Student: The target is a predicted transcriptional regulator from Actinomycetes.

Target sequence: MVSRGELEQRVMEILWESSESRSVADVHAIMNEERELAYTTVMTVLDRLAKKGLARRELVNRAWQYEPADPQHAVVAREMAALLAGLRPAVRTEALVELSKSLSDEDRAALHAS

Starting binder: GIEEAIRYFRRAMREFLEFFLEDLRELRAAADDDDDDDDDDDDDDLRDLIENYAFMFREFLIYFYEQFLAQ

This is the structural model for those sequences.
């Protein structure tokens, strides 16, 4: 059974991977290759993403065209920050220390260069 | 075939209704939390929800026609 959050995440991944905006039909065709999904399900998920501000849309030739509102890294960073913000300060600090232990050399180098 | 089209339509409509009912429940929950607004704003919100789903239903019918009848 696929949760609503799993469908929303997969749709956003498709939009982030795309170099151009996508119609409901485009997204449905891609998702339907992975599993059988009703067109109405994909359409409703896209509508919800637009209402949440996670996707932008424009009506072109009587069809909505969707693209992500923000780049993936910005959305992920915002979500990580929200998780940390819900923690007591001591727990948040300890969680950051644990995370730092698991960073790859490449990621650690990237953080140092920023 | 026609049997496959009917099965698809029935499934698509069931899932569509489930999404609508979820949105309706969320709308009613938000209305219950709002002490300042009574009737007219809630009616406008309900109308907007219904009109949005009517728009999406029309888009689905076009897709369904193209997939199962235009071929």
């Amino acid at each position: 059974m696929v949760s609503r959050g799993e469908l929303e995440q997969r749709v956003m991944e498709i939009l982030w991977e795309s170099s151009e905006s996508r119609s409901v039909a485009d997204v449905h065709a891609i998702m339907n290759e992975e599993r059988e999904l009703a067109y109405t399900t994909v359409m409703t998920v896209l509508d919800r993403l637009a209402k949440k501000g996670l996707a932008r849309r424009e009506l072109v030739n009587r069809a909505w065209q969707y693209e992500p509102a923000d780049p993936q890294h910005a959305v992920v960073a915002r979500e990580m920050a929200a998780l940390l913000a819900g923690l007591r300060p001591a727990v948040r600090t300890e969680a950051l220390v644990e995370l730092s232990k698991s960073l790859s050399d490449e990621d650690r180098a990237a953080l140092h260069a920023s | 075939g026609i049997e496959e089209a009917i099965r698809y339509f029935r499934r698509a409509m069931r899932e569509f209704l489930e999404f609508f009912l979820e949105d309706l429940r969320e709308l009613r929950a938000a209305a219950d939390d709002d002490d300042d607004d009574d009737d007219d704003d809630d009616d406008d919100d309900l109308r907007d929800l219904i009109e949005n789903y009517a728009f999406m239903f029309r888009e689905f019918l076009i897709y369904f026609y193209e997939q199962f009848l235009a071929q």

Tutor: All structures and binding outcomes here are computed predictions, with no experiment behind them.

Student: Binder M56 rests against target M43 and D47. Does M56→L hurt or help predicted binding?

Tutor: It hurts. L56 keeps both partners, but binder Y8 loses target A38 and binder F19 loses target R48, despite new salt bridges elsewhere. The branched side chain may shift how the helices sit.

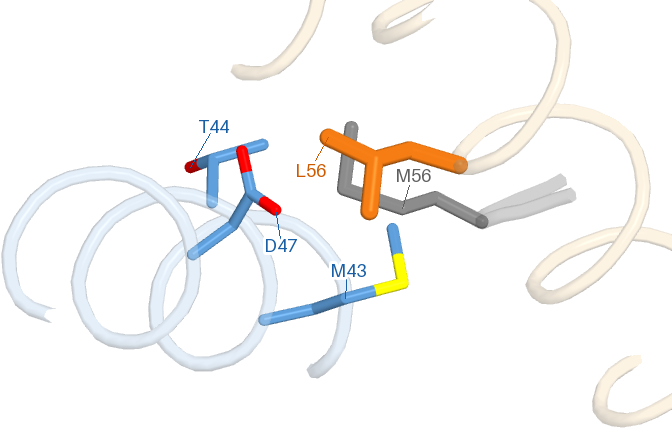
M56→L beside target M43, T44 and D47, with the old side chain gray, the new one orange and target residues blue. Only one of the repeated predictions is pictured each time, with dashes for its possible hydrogen bonds; the text counts only contacts that most of the models share.

Student: Binder R11 hydrogen-bonds to target E36's backbone, A12's backbone bonds to target T40, and Y63 lies against target Y39. Which way, if any, would R11→D, A12→L and Y63→V move predicted binding?

Tutor: Sharply downward. The variant has no reliable placement on the target, so contacts cannot tell us which mutation is responsible.

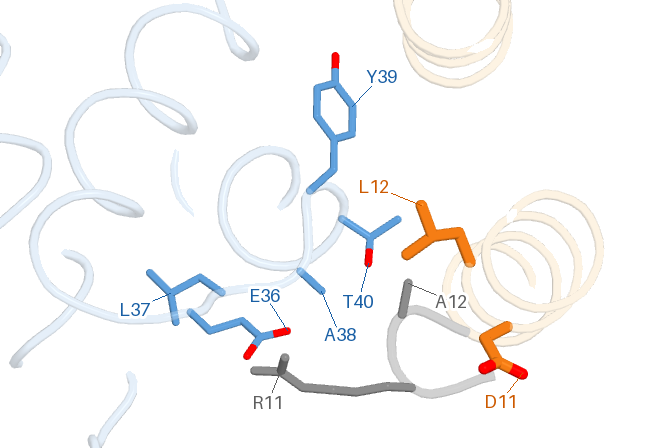
A12→L and R11→D near target E36 through T40.

Student: Binder F16 leans on target T40. Will F16→M let the binder engage more strongly?

Tutor: No, less strongly, by prediction. M16 still meets T40, but binder F60 loses target Y39. Perhaps the ring at 16 helps position its neighbors.

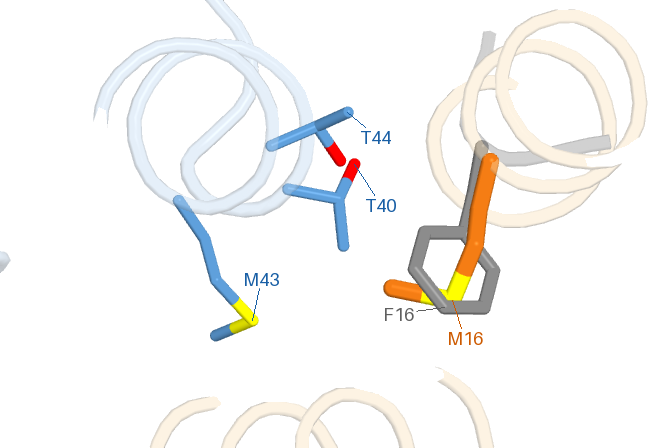
F16→M with target T40, M43 and T44.

Student: Binder N52 hydrogen-bonds to target D47. Say whether N52→S hurts or helps.

Tutor: It helps predicted binding, and this variant becomes the parent sequence for further mutations. S52 bonds to both D47 and K51 of the target. Binder Y53 gains target T44, and binder D23 and E26 gain salt bridges to target R4 and R48 respectively, although binder F19 and E22 lose R48. The shorter polar side chain may let the helix settle closer.

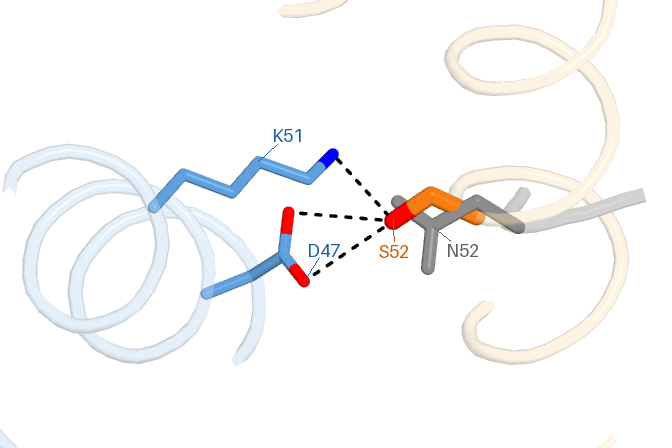
N52→S with target D47 and K51.

Student: Binder E26 now pairs with target R48, and F55 sits against target W64. In what direction would E26→Q with F55→H move binding?

Tutor: Far downward in the prediction. H55 keeps W64 and adds a hydrogen bond to it, but Q26 has no lasting contact, and binder Y8 loses target A38. Either the lost charge or the more polar ring could be costly.

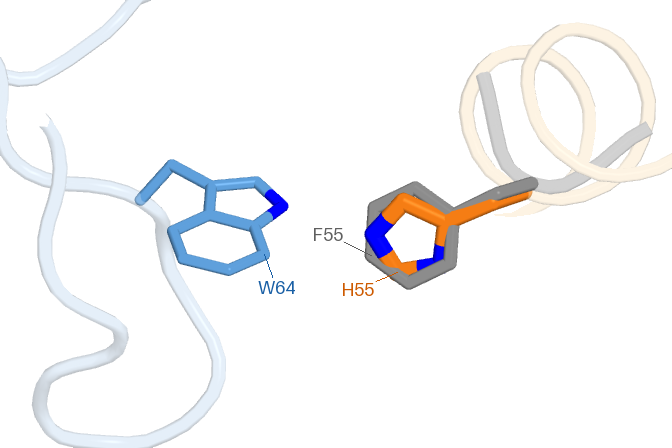
F55→H beside target W64.

Student: Binder R11 and E26 form salt bridges with target E36 and R48, while E59 rests on target M43. Will R11→L, E26→D and E59→H strengthen engagement?

Tutor: No, it is predicted to weaken. L11 and D26 hold no steady partner, and H59 only grazes target M43 and R62. The lost salt bridges plausibly outweigh extra packing by binder F16 and F19.

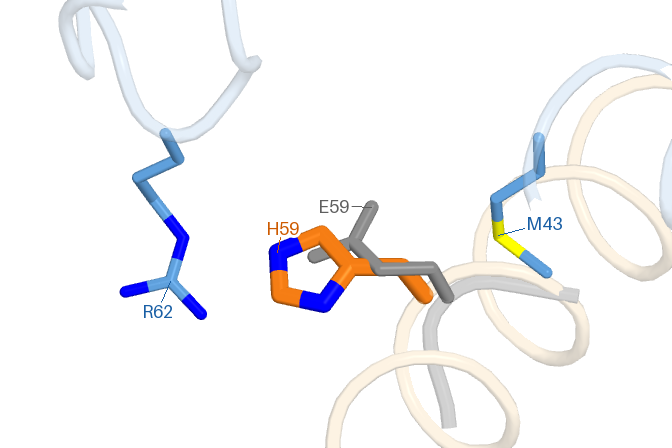
E59→H with target M43 and R62.

Student: Binder E15 hydrogen-bonds to target T41, and F60 contacts target Y39 and T40. Do E15→R and F60→I hurt or help?

Tutor: They hurt predicted binding badly. R15 reaches target M1 and V2 instead, while I60 trades Y39 for target M43. Binder A12 and F16 both lose T40, suggesting that the pair disturbs the fit along that target helix.

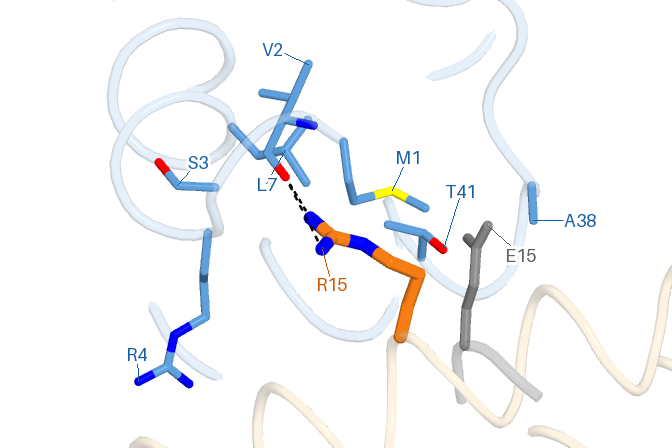
E15→R among target M1, V2, R4, A38 and T41.

Student: Binder F16 lies against target T40 and T44 in this parent sequence. Where would F16→L move binding?

Tutor: Steeply downward, as modelled. L16 only brushes those threonines, so leucine seems too short to fill the space in this setting.

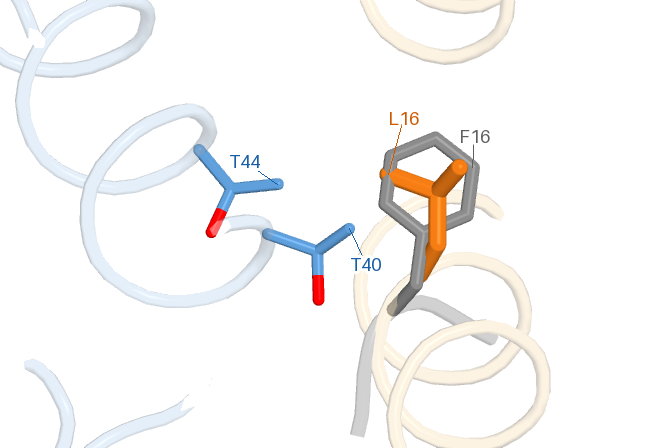
F16→L with target T40 and T44.

Student: Binder M56 now touches target M43, T44 and D47. With S52 present, will M56→L give stronger engagement?

Tutor: No, much weaker engagement is predicted, and no dependable bound arrangement emerges. Methionine's flexibility may matter in this parent sequence, but there are no contacts to confirm that.

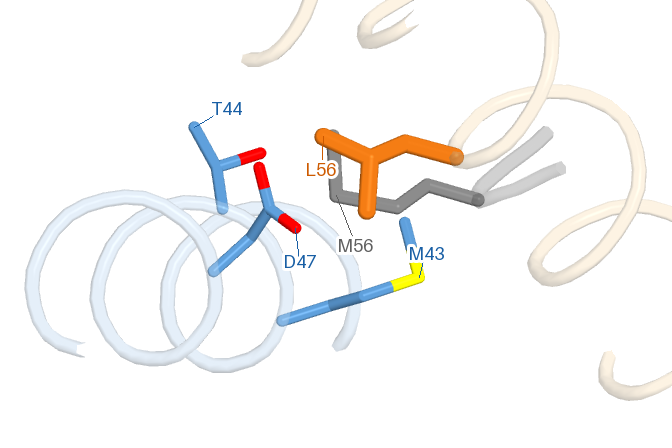
M56→L near target M43, T44 and D47.

Student: Binder S52 hydrogen-bonds to target D47 and K51. Does S52→T hurt or help?

Tutor: It greatly hurts predicted binding. T52 retains a hydroxyl yet hardly reaches either partner, and the salt bridges to target R4 and R48 rearrange. Its extra methyl group may obstruct the close approach that serine allows.

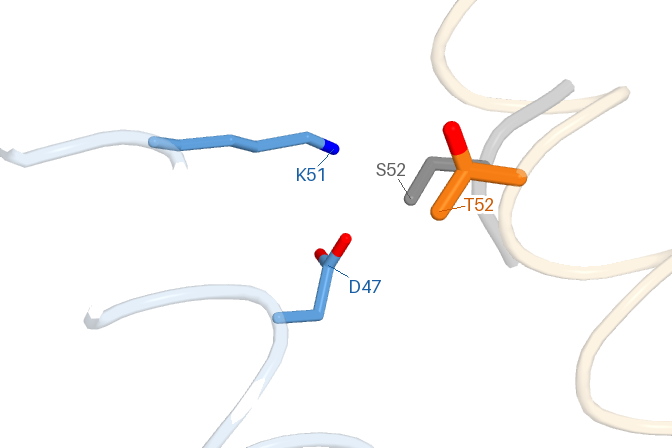
S52→T with target D47 and K51.

Student: Given those S52 bonds and binder E26's bridge to target R48, which way would E26→D with S52→G move binding?

Tutor: Downward, in the prediction. Neither new residue keeps a stable target contact. Glycine has no hydroxyl to offer, and aspartate, though still acidic, probably falls short of R48.

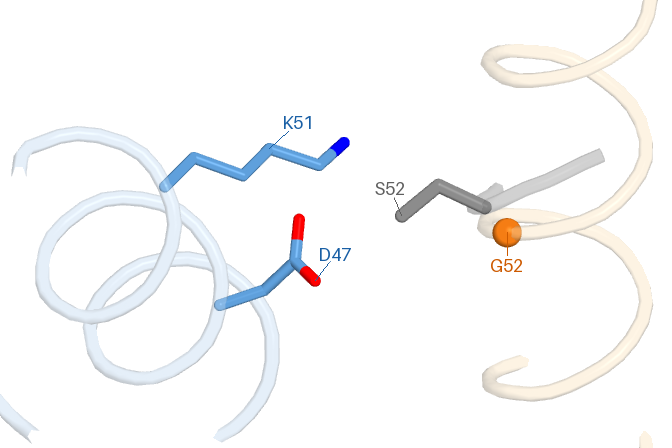
S52→G beside target D47 and K51.

Student: Binder Y53 rests on target T44. Will Y53→V let the binder hold more strongly?

Tutor: No, far less strongly, by prediction. The binder's position becomes uncertain. Valine has less reach and is less suited to helices, and either property might contribute.

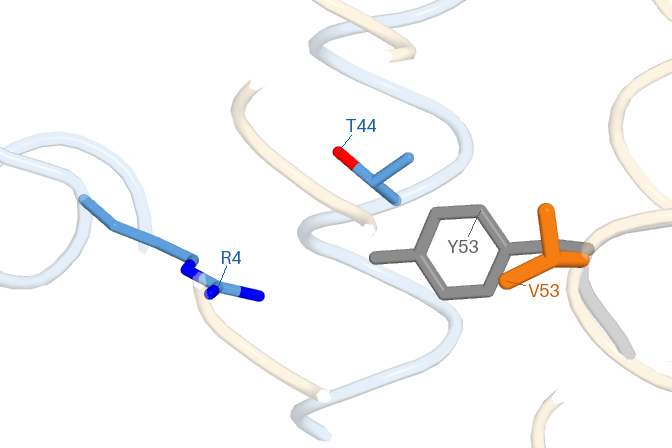
Y53→V near target R4 and T44, with the variant laid onto the parent sequence's pose.

Student: Binder E26 pairs with target R48, while L49 just skims target K51. Say whether E26→K with L49→M hurts or helps.

Tutor: It hurts computed binding severely. K26 puts a positive charge near R48, M49 finds no steady partner, and binder Y53 loses target T44. Repulsion is a likely contributor, though the mutations are not separated here.

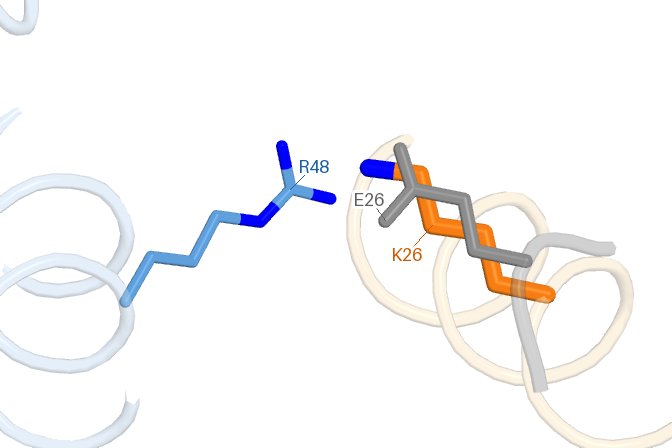
E26→K beside target R48.

Student: And in what direction would E26→L alone, replacing that same partner of target R48, move binding?

Tutor: Downward, as predicted. L26 makes no persistent contact. Binder E22 picks up R48, but binder D23 loses target R4 and Y53 loses target T44. Glutamate at 26 appears to help hold the wider arrangement.

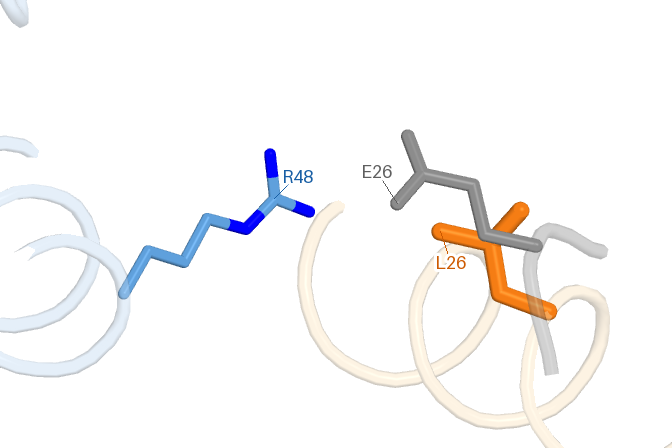
E26→L beside target R48.

Student: Binder F19 contacts target R4, T41 and T44, and Y63 contacts target Y39. Will F19→L with Y63→R strengthen engagement?

Tutor: No, it is expected to be far weaker, with no trustworthy pose. Removing aromatic rings from both helices may cost too much packing, but neither mutation can be singled out.

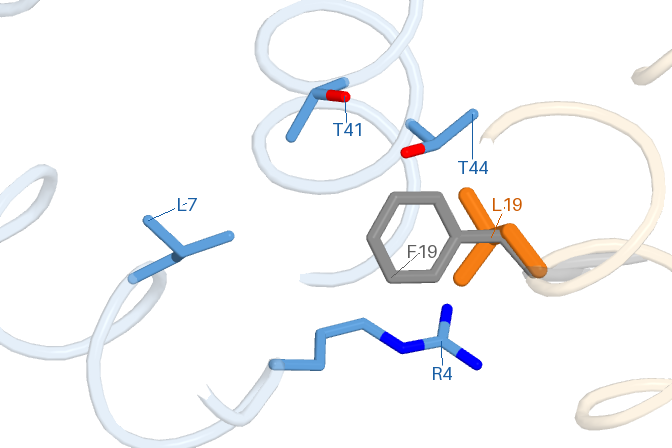
F19→L near target R4, L7, T41 and T44, with the variant overlaid on the parent sequence's pose.

Student: Binder A12 bonds to target T40 through its backbone, and M56 touches target M43, T44 and D47. Do A12→E and M56→L together hurt or help?

Tutor: They help predicted binding, and both enter the parent sequence. E12 nestles against target A38, Y39 and T40, adding hydrogen bonds to the backbone of Y39 and T40 and to T40's side chain. L56 keeps methionine's partners, while binder Y8 lets go of A38 and Y39. Since M56→L alone does badly in the same background, E12 probably drives the gain. Its carboxylate may cap the start of the target helix, where backbone NH groups lack partners.

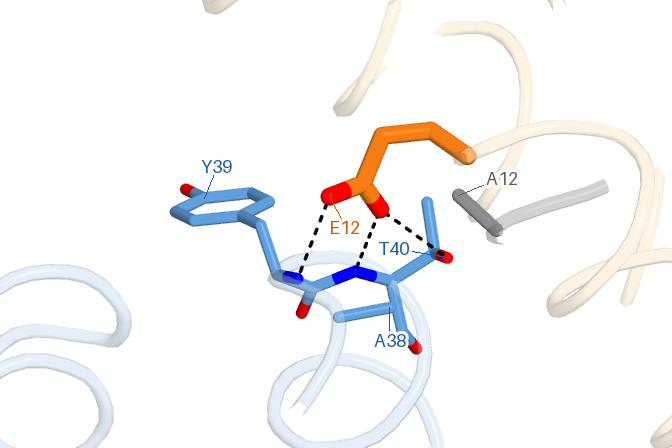
A12→E with target A38, Y39 and T40.

Student: Binder E12 holds that stretch, while E26 now only grazes target R4. Which way would E12→K with E26→Y move binding?

Tutor: Far downward in the prediction, leaving no reliable placement. Lysine cannot accept hydrogen bonds as glutamate does, which could explain it, although Y26 may contribute.

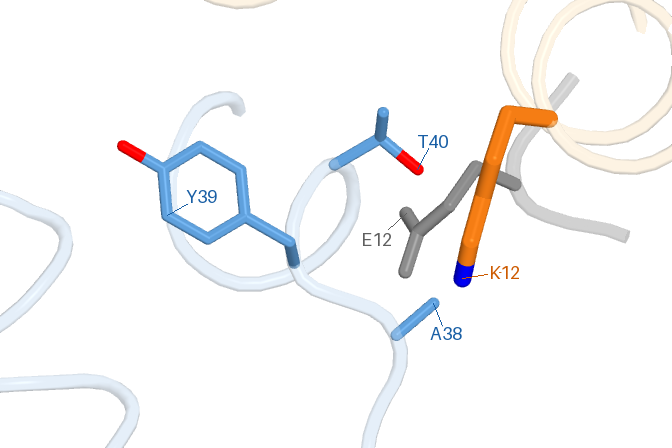
E12→K with target A38, Y39 and T40.

Student: Binder E15 touches target A38, F16 touches target T40 and M43, and F19 touches target R4, T41, T44 and V45. Will E15→V, F16→L and F19→H let the binder engage more strongly?

Tutor: Yes, more strongly, by prediction, and all three join the parent sequence. V15 keeps A38, L16 keeps T40, and H19 lies against T41 and T44 while hydrogen-bonding to T41. Binder E66 also gains a salt bridge with target R62. A polar ring may suit these threonines, but the credit belongs to the combination. F16→L alone is very harmful in the earlier parent sequence, so its effect seems to depend on its neighbors.

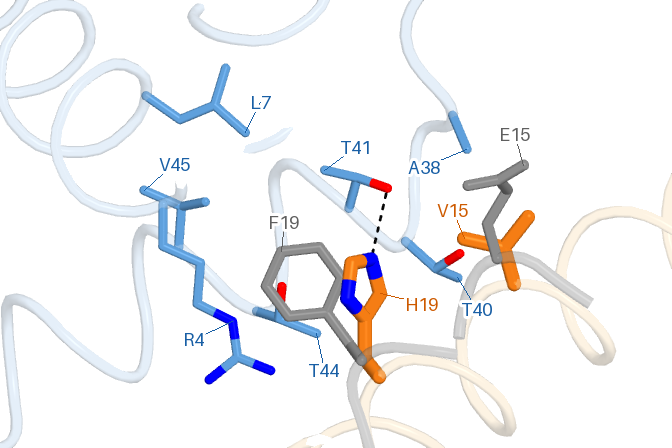
F19→H and E15→V among target R4, A38, T40, T41, T44 and V45.

Student: Binder E12 bonds to target Y39 and T40, L16 rests on T40, and F55 meets target R57 and W64. Do E12→F, L16→F and F55→L hurt or help?

Tutor: They hurt predicted binding greatly, and no convincing pose remains. F12 cannot supply glutamate's side-chain hydrogen bonds, a plausible cause, but the other mutations may matter too.

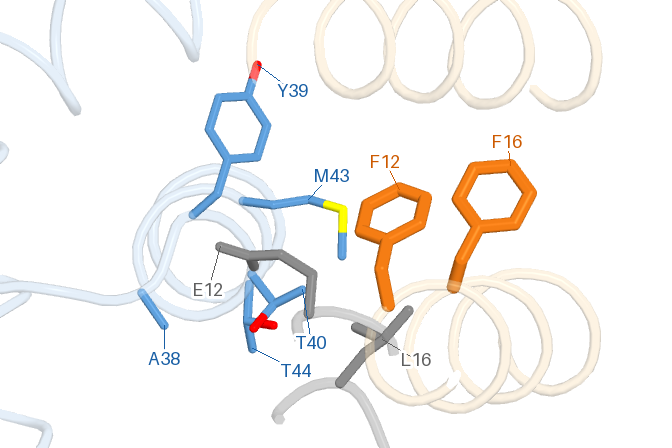
E12→F and L16→F near target A38, Y39, T40, M43 and T44.

Student: Which design comes out best overall?

Tutor: The one carrying A12→E, E15→V, F16→L, F19→H, N52→S and M56→L. Its predicted binding is far better than the starting binder's, and its interface is modelled with confidence.

Final binder: GIEEAIRYFRREMRVLLEHFLEDLRELRAAADDDDDDDDDDDDDDLRDLIESYAFLFREFLIYFYEQFLAQ

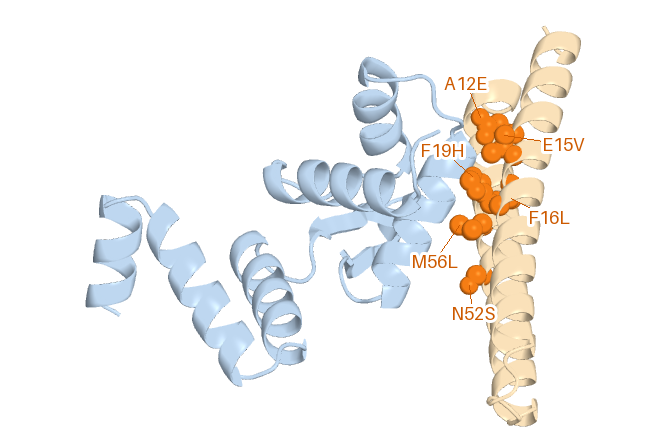
The whole final complex, with the target pale blue, the binder pale orange and side chains that differ from the start as orange spheres.

Student: What does this target want from a binder?

Tutor: On the binder's first helix, the predictions favor glutamate at 12 to bond with target Y39 and T40. Alongside it, they favor V15, L16 and H19 as a set, covering target A38, T40, T41 and T44. Acidic residues at 23 and 26 complement target R4 and R48.

On the second helix, they favor a small hydroxyl side chain, serine, at 52 near target K51, and a hydrophobic residue at 56 against target M43, T44 and D47. They also favor keeping Y53 and, on evidence from combined mutations only, the rings of F55 by target W64 and of F60 and Y63 by target Y39. Binder E59 and E66 add polar contacts with target W64 and R62.

Variants with a positive charge at 12, 15 or 26 all fare poorly in the predictions, though each carries another mutation. Threonine at 52, valine at 53 and leucine at 26 are disfavored on their own. So is leucine at 16 or 56, which is tolerated here only when other interface positions change with it.